Interviewer: The target is PTS sugar transporter subunit IIB from Bacillota: MNILLCCSAGMSTSLLVSKMKRCAAEQKLDYHIWAVPIDAVSREINNADVLLLGPQVRYMFNEFKNLGEEKGVPVIVIDTVQYGKMNGREVLLTAEQLYQDK

The starting antibody Fv, numbered sequentially along its heavy (H:) and light (L:) chains, is: VH: EVQLVQSGAEVKKPGASVKVSCKASGYTYTVQFIHWVRQAPGQGLEWIGYIITGLGLTTYRRKFQGRVTMTADTSTSTVYMELSSLRSEDTAVYYCARKKVRGLIPGFAYWGQGTLVTVSS VL: DVQVTQSPSSLSASVGDRVTITCRSSQSLVHKNGKKRLSWYLHKPGKAPQLLIYEASNRLSGVPDRFSGSGSGTDFTLTISSLQPEDFATYYCQQSRYSPRTFGQGTKVEIK

Designer: None of these binders has been made or tested, so every structure and outcome is a prediction.

Interviewer: Is H:F33Y good or bad for binding?

Designer: Bad, by prediction. H:Phe33 in CDR-H1 rests against target Gln97, Leu98 and Asp101, with a backbone hydrogen bond to Gln97. Tyrosine adds only a hydroxyl, which may fit poorly here, but the variant has no reliable pose to confirm that.

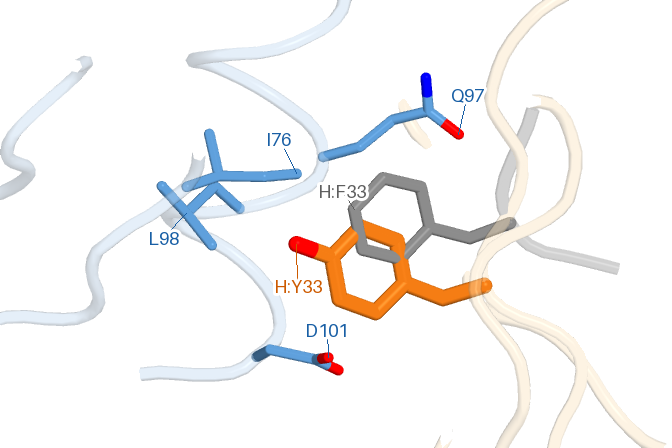
H:F33Y is shown with the old side chain gray, the new one orange, and target Ile76, Gln97, Leu98 and Asp101 blue. Each close-up shows one of several predicted models, with close polar atoms joined by dashes; the text goes by what most predictions agree on, which may be fewer bonds.

Interviewer: Would binding suffer with H:I105A?

Designer: Yes, it is predicted to suffer. H:Ile105 in CDR-H3 hydrogen-bonds to target Gln100 through its backbone. Alanine could do that too, yet the complex becomes uncertain, so the larger side chain may help shape the loop.

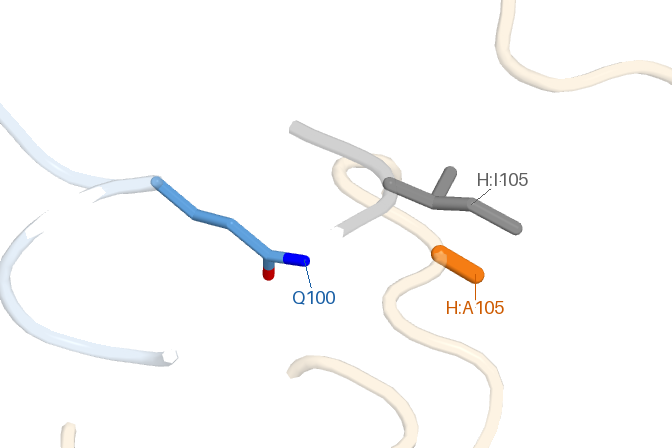
H:I105A is shown beside target Gln100.

Interviewer: Does H:Y29R bind better or worse than the best design so far?

Designer: Worse; predicted binding drops. The ring of H:Tyr29 in CDR-H1 lies against target Leu93. Arginine cannot be placed confidently, but its charge plausibly suits that nonpolar patch of helix less well.

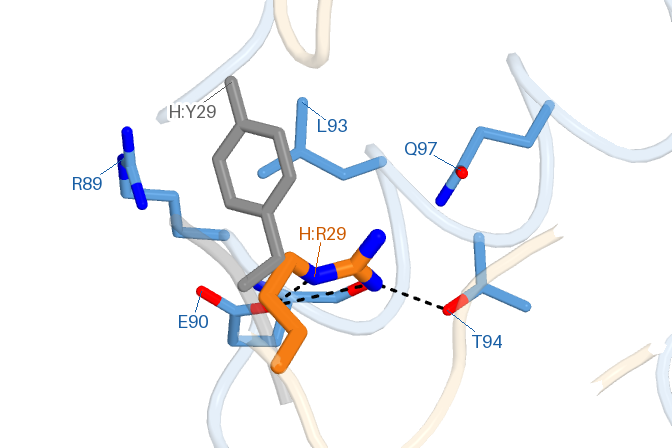
H:Y29R is shown with target Arg89, Glu90, Leu93, Thr94 and Gln97.

Interviewer: Which way would binding move with H:L55Y+L:K32N?

Designer: Downward, the prediction says, so the starting design stays. H:Leu55 in CDR-H2 sits against target Ile76 and Asp79, while L:Lys32 in CDR-L1 grazes target Lys71. Tyrosine may be too bulky, but with paired replacements and no dependable pose, neither can be blamed alone.

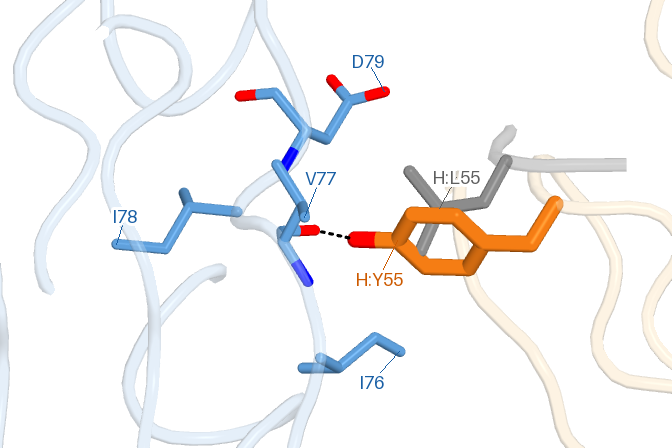
H:L55Y is shown with target Ile76, Val77, Ile78 and Asp79.

Interviewer: In short, what is the expected effect of H:K99Y?

Designer: It is expected to enhance binding, and it is carried forward. H:Lys99 in CDR-H3 touches target Gln100, hydrogen-bonds to its backbone and forms a salt bridge with target Asp101. Tyrosine keeps only the packing against Gln100, and H:Lys100 also loses its backbone bond to that residue. The contacts don't explain the gain, though a ring may fill the space without the cost of burying a charge.

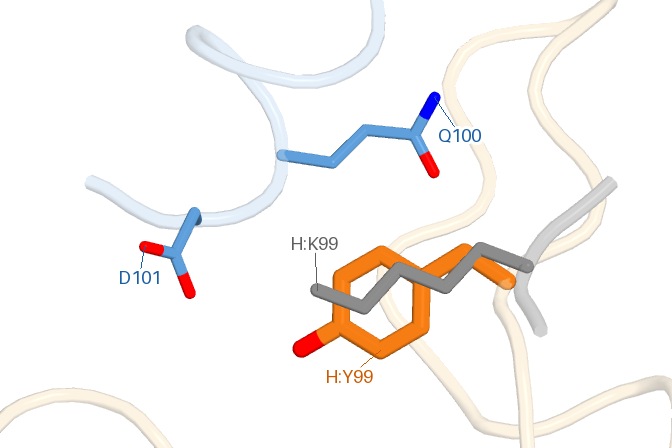
H:K99Y is shown with target Gln100 and Asp101.

Interviewer: How would you describe the impact of L:H31Y+L:N33D?

Designer: Negative, as modelled. In the best design so far, both CDR-L1 residues brush target Lys102, and L:Asn33 also skims target Tyr99. An aspartate could in principle pair with that lysine, but no trustworthy pose emerges to support this.

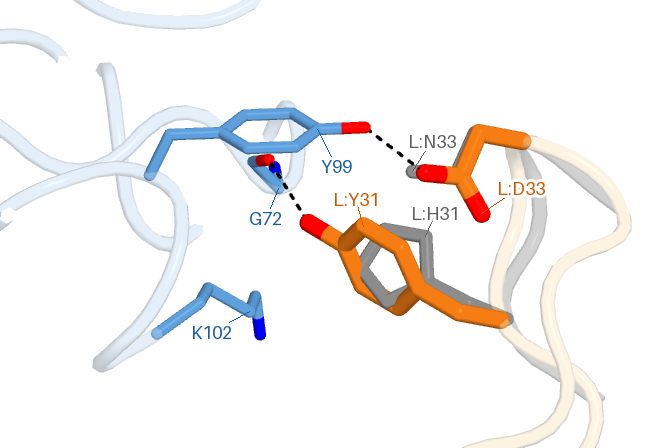
L:H31Y+L:N33D is shown with target Gly72, Tyr99 and Lys102.

Interviewer: Is L:H31Y alone good or bad?

Designer: Very bad, by prediction. The faint contact between L:His31 and target Lys102 doesn't explain so large a loss, and the variant's placement is uncertain. Since the pair loses less, L:N33D may partly offset the tyrosine.

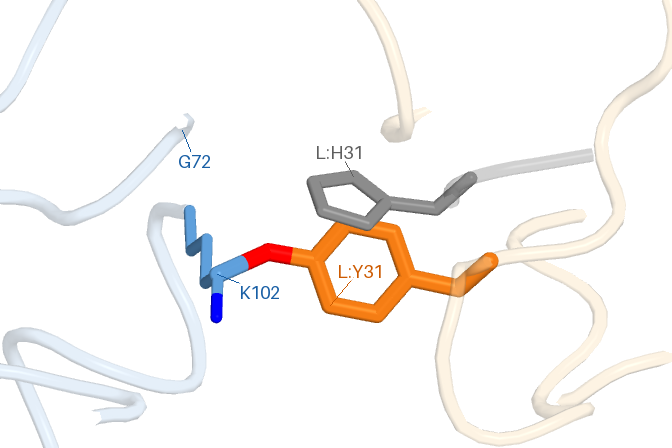
L:H31Y is shown with target Gly72 and Lys102.

Interviewer: If H:P106V were made, would binding suffer?

Designer: No, predicted binding improves greatly, and the replacement joins H:K99Y. Proline and valine at this CDR-H3 position both just graze target Gln100. Elsewhere, H:Lys100 regains its backbone bond to Gln100, H:Val101 loses its own, and L:Lys32 loses a bond to the backbone of target Lys71. That exchange hardly accounts for the gain. Removing proline's backbone constraint may let the loop settle better.

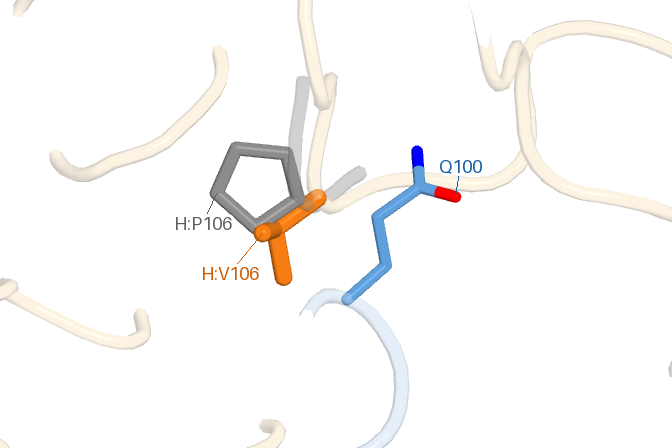
H:P106V is shown beside target Gln100.

Interviewer: Does H:Y99N+L:S96R bind better or worse than the best design so far?

Designer: Far worse, as computed. H:Asn99 still touches target Gln100 and adds a hydrogen bond to target Asp101. L:Ser96 in CDR-L3 has no steady contact, whereas arginine bonds to the Gln100 backbone and forms a salt bridge with Asp101. H:Leu104 gains contact with target Tyr31 and L:Lys32 recovers its bond to target Lys71, but L:Arg37 loses its bond to the Gln100 backbone. The new polar contacts may not repay the cost of shedding water, though neither replacement is isolated.

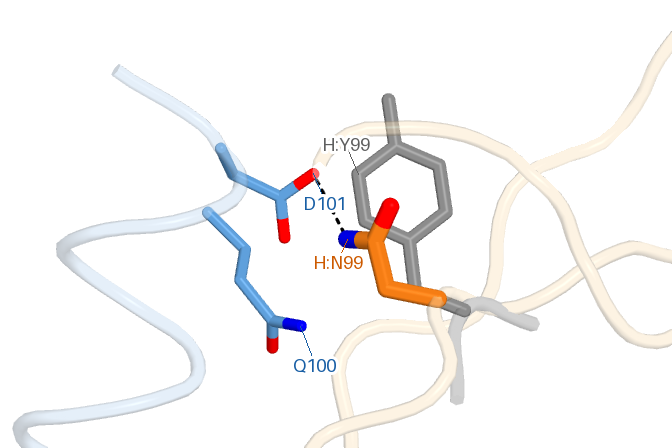
H:Y99N is shown with target Gln100 and Asp101.

Interviewer: Suppose the best design so far acquires H:Q32N+H:F33S. Where does binding go?

Designer: Sharply downward, in the prediction. H:Gln32 in CDR-H1 scarcely reaches target Gln97, while H:Phe33 lies against target Gln97, Leu98 and Asp101. Serine is probably too small to stand in for the ring, but the new arrangement is unresolved and H:Q32N may contribute.

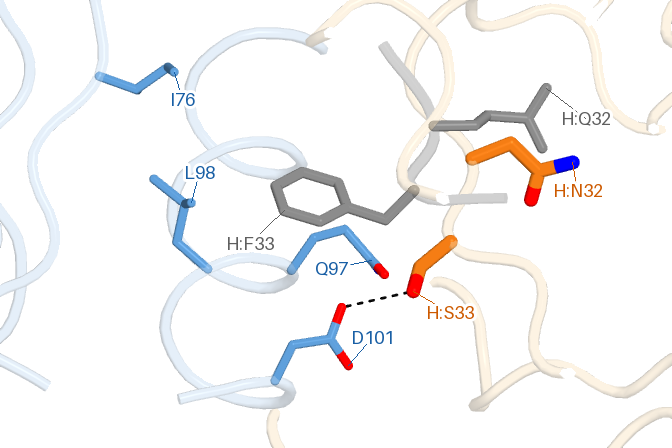
H:Q32N+H:F33S is shown with target Ile76, Gln97, Leu98 and Asp101.

Interviewer: What is the expected effect of H:Y99L?

Designer: It is expected to diminish binding greatly. Leucine keeps tyrosine's contact with target Gln100 and also reaches target Asp101. The bonds from H:Val101 to Gln100 and from L:Lys32 to target Lys71 return, so the contacts leave the loss unexplained. Tyrosine outdoes both lysine and leucine, which suggests its flat ring or hydroxyl matters more than simply removing a charge.

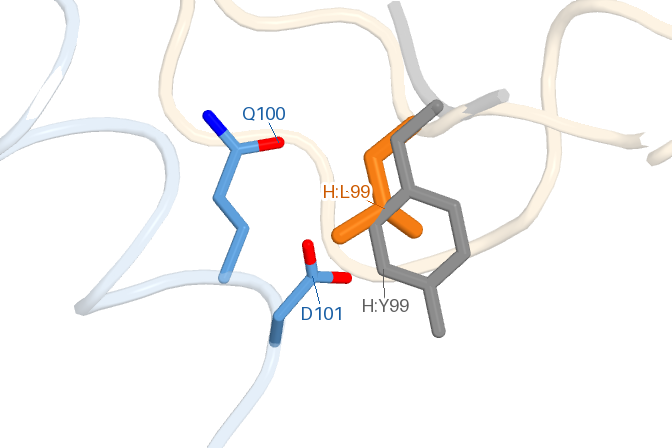
H:Y99L is shown with target Gln100 and Asp101.

Interviewer: What impact does H:Y27D+L:K32R have?

Designer: A positive one, as predicted, and both are kept. H:Tyr27 in CDR-H1 has no lasting contact, but aspartate forms a salt bridge with target Arg89. L:Lys32 only brushes target Glu70, whereas arginine, with its longer reach, hydrogen-bonds to that residue's backbone. Either or both could supply the gain.

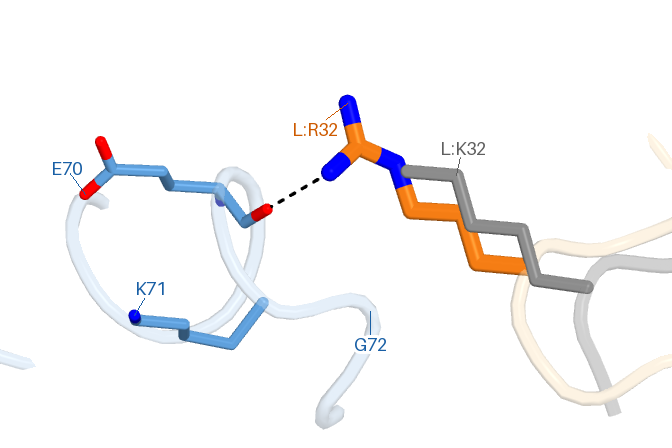
L:K32R is shown with target Glu70, Lys71 and Gly72.

Interviewer: Good or bad for binding: H:L104Q+L:R101V?

Designer: Very bad, as modelled. H:Leu104 in CDR-H3 nestles against target Glu96, Tyr99 and Gln100. L:Arg101 in CDR-L3 holds target Asp101 by a salt bridge and a bond to its backbone. Glutamine is more polar than leucine, and valine cannot pair with a charge, so both are suspects, though no firm pose shows what happens.

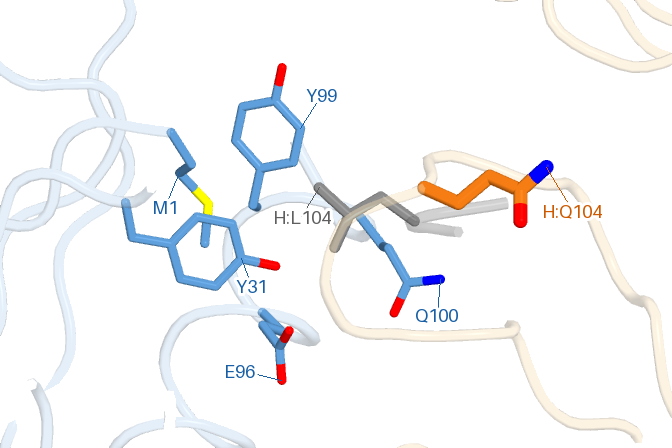
H:L104Q, laid onto the earlier design's pose, is shown with target Tyr31, Glu96, Tyr99 and Gln100.

Interviewer: Would binding suffer with H:D27S+H:L55N?

Designer: Yes, it is predicted to suffer badly. Serine lacks the charge that pairs H:Asp27 with target Arg89, and asparagine puts a polar group where H:Leu55 meets target Ile76 and Asp79. Either could hurt, but that is inference, since the variant's geometry is uncertain.

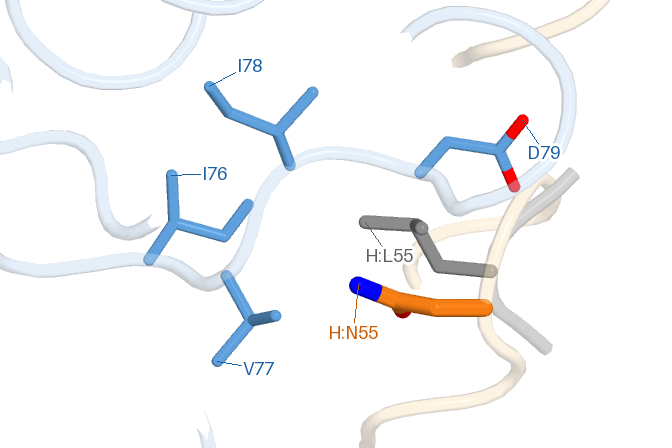
H:L55N is shown with target Ile76, Val77, Ile78 and Asp79.

Interviewer: Is H:F33Y+H:L55V better or worse than the best design so far?

Designer: Much worse; predicted binding drops steeply. H:Phe33 now lies against target Gln97 and Asp101, and tyrosine there is already unfavorable in the starting design. The shorter valine may also fall short of target Ile76 and Asp79, which H:Leu55 reaches. No convincing pose emerges, and their shares of the loss are unknown.

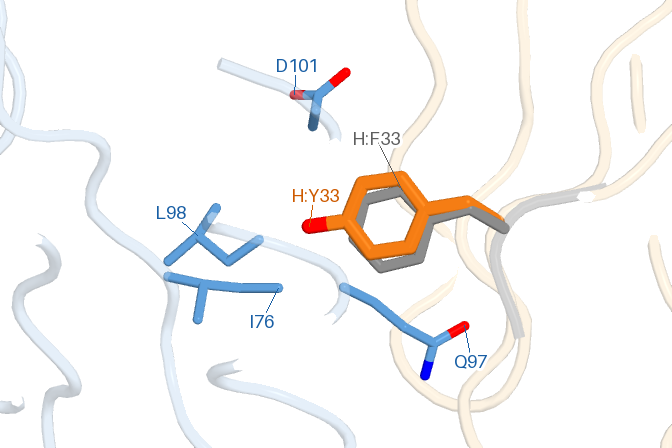
H:F33Y is shown with target Ile76, Gln97, Leu98 and Asp101.

Interviewer: Which design is best overall?

Designer: The one carrying H:Y27D+H:K99Y+H:P106V+L:K32R. It is predicted to bind far better than the start, with a confidently modelled interface. Its sequence is: VH: EVQLVQSGAEVKKPGASVKVSCKASGDTYTVQFIHWVRQAPGQGLEWIGYIITGLGLTTYRRKFQGRVTMTADTSTSTVYMELSSLRSEDTAVYYCARYKVRGLIVGFAYWGQGTLVTVSS VL: DVQVTQSPSSLSASVGDRVTITCRSSQSLVHRNGKKRLSWYLHKPGKAPQLLIYEASNRLSGVPDRFSGSGSGTDFTLTISSLQPEDFATYYCQQSRYSPRTFGQGTKVEIK

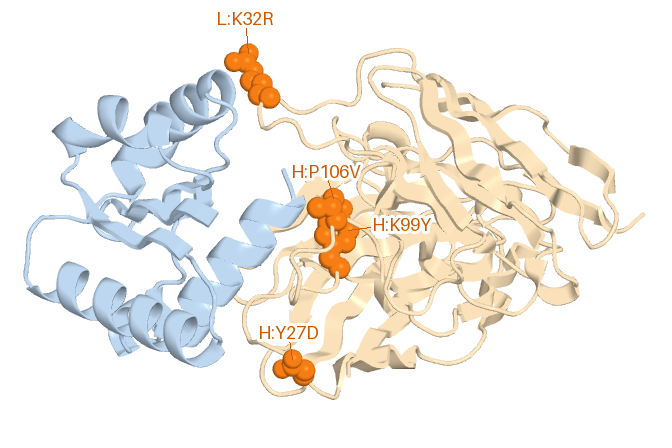
The whole final complex is shown with the target pale blue, the binder pale orange and the side chains that differ from the start as orange spheres.

Interviewer: What does this target want from a binder?

Designer: The predictions favor a grip on its last helix and tail, especially Gln97, Gln100 and Asp101. That means aromatic rings at H:Tyr29, H:Phe33 and H:Tyr99, and a CDR-H3 whose backbone bonds to Gln100, with isoleucine preferred to alanine at H:105 and valine to proline at H:106.

On the weaker evidence of paired replacements, they also favor nonpolar packing from H:Leu55 and H:Leu104, opposite charges from H:Asp27 to target Arg89 and from L:Arg101 to target Asp101, and L:Arg32 reaching the backbone of target Glu70.

They argue against tyrosine at H:33 or L:31, arginine at H:29, and giving up H:Tyr99, even for a residue that makes more contacts.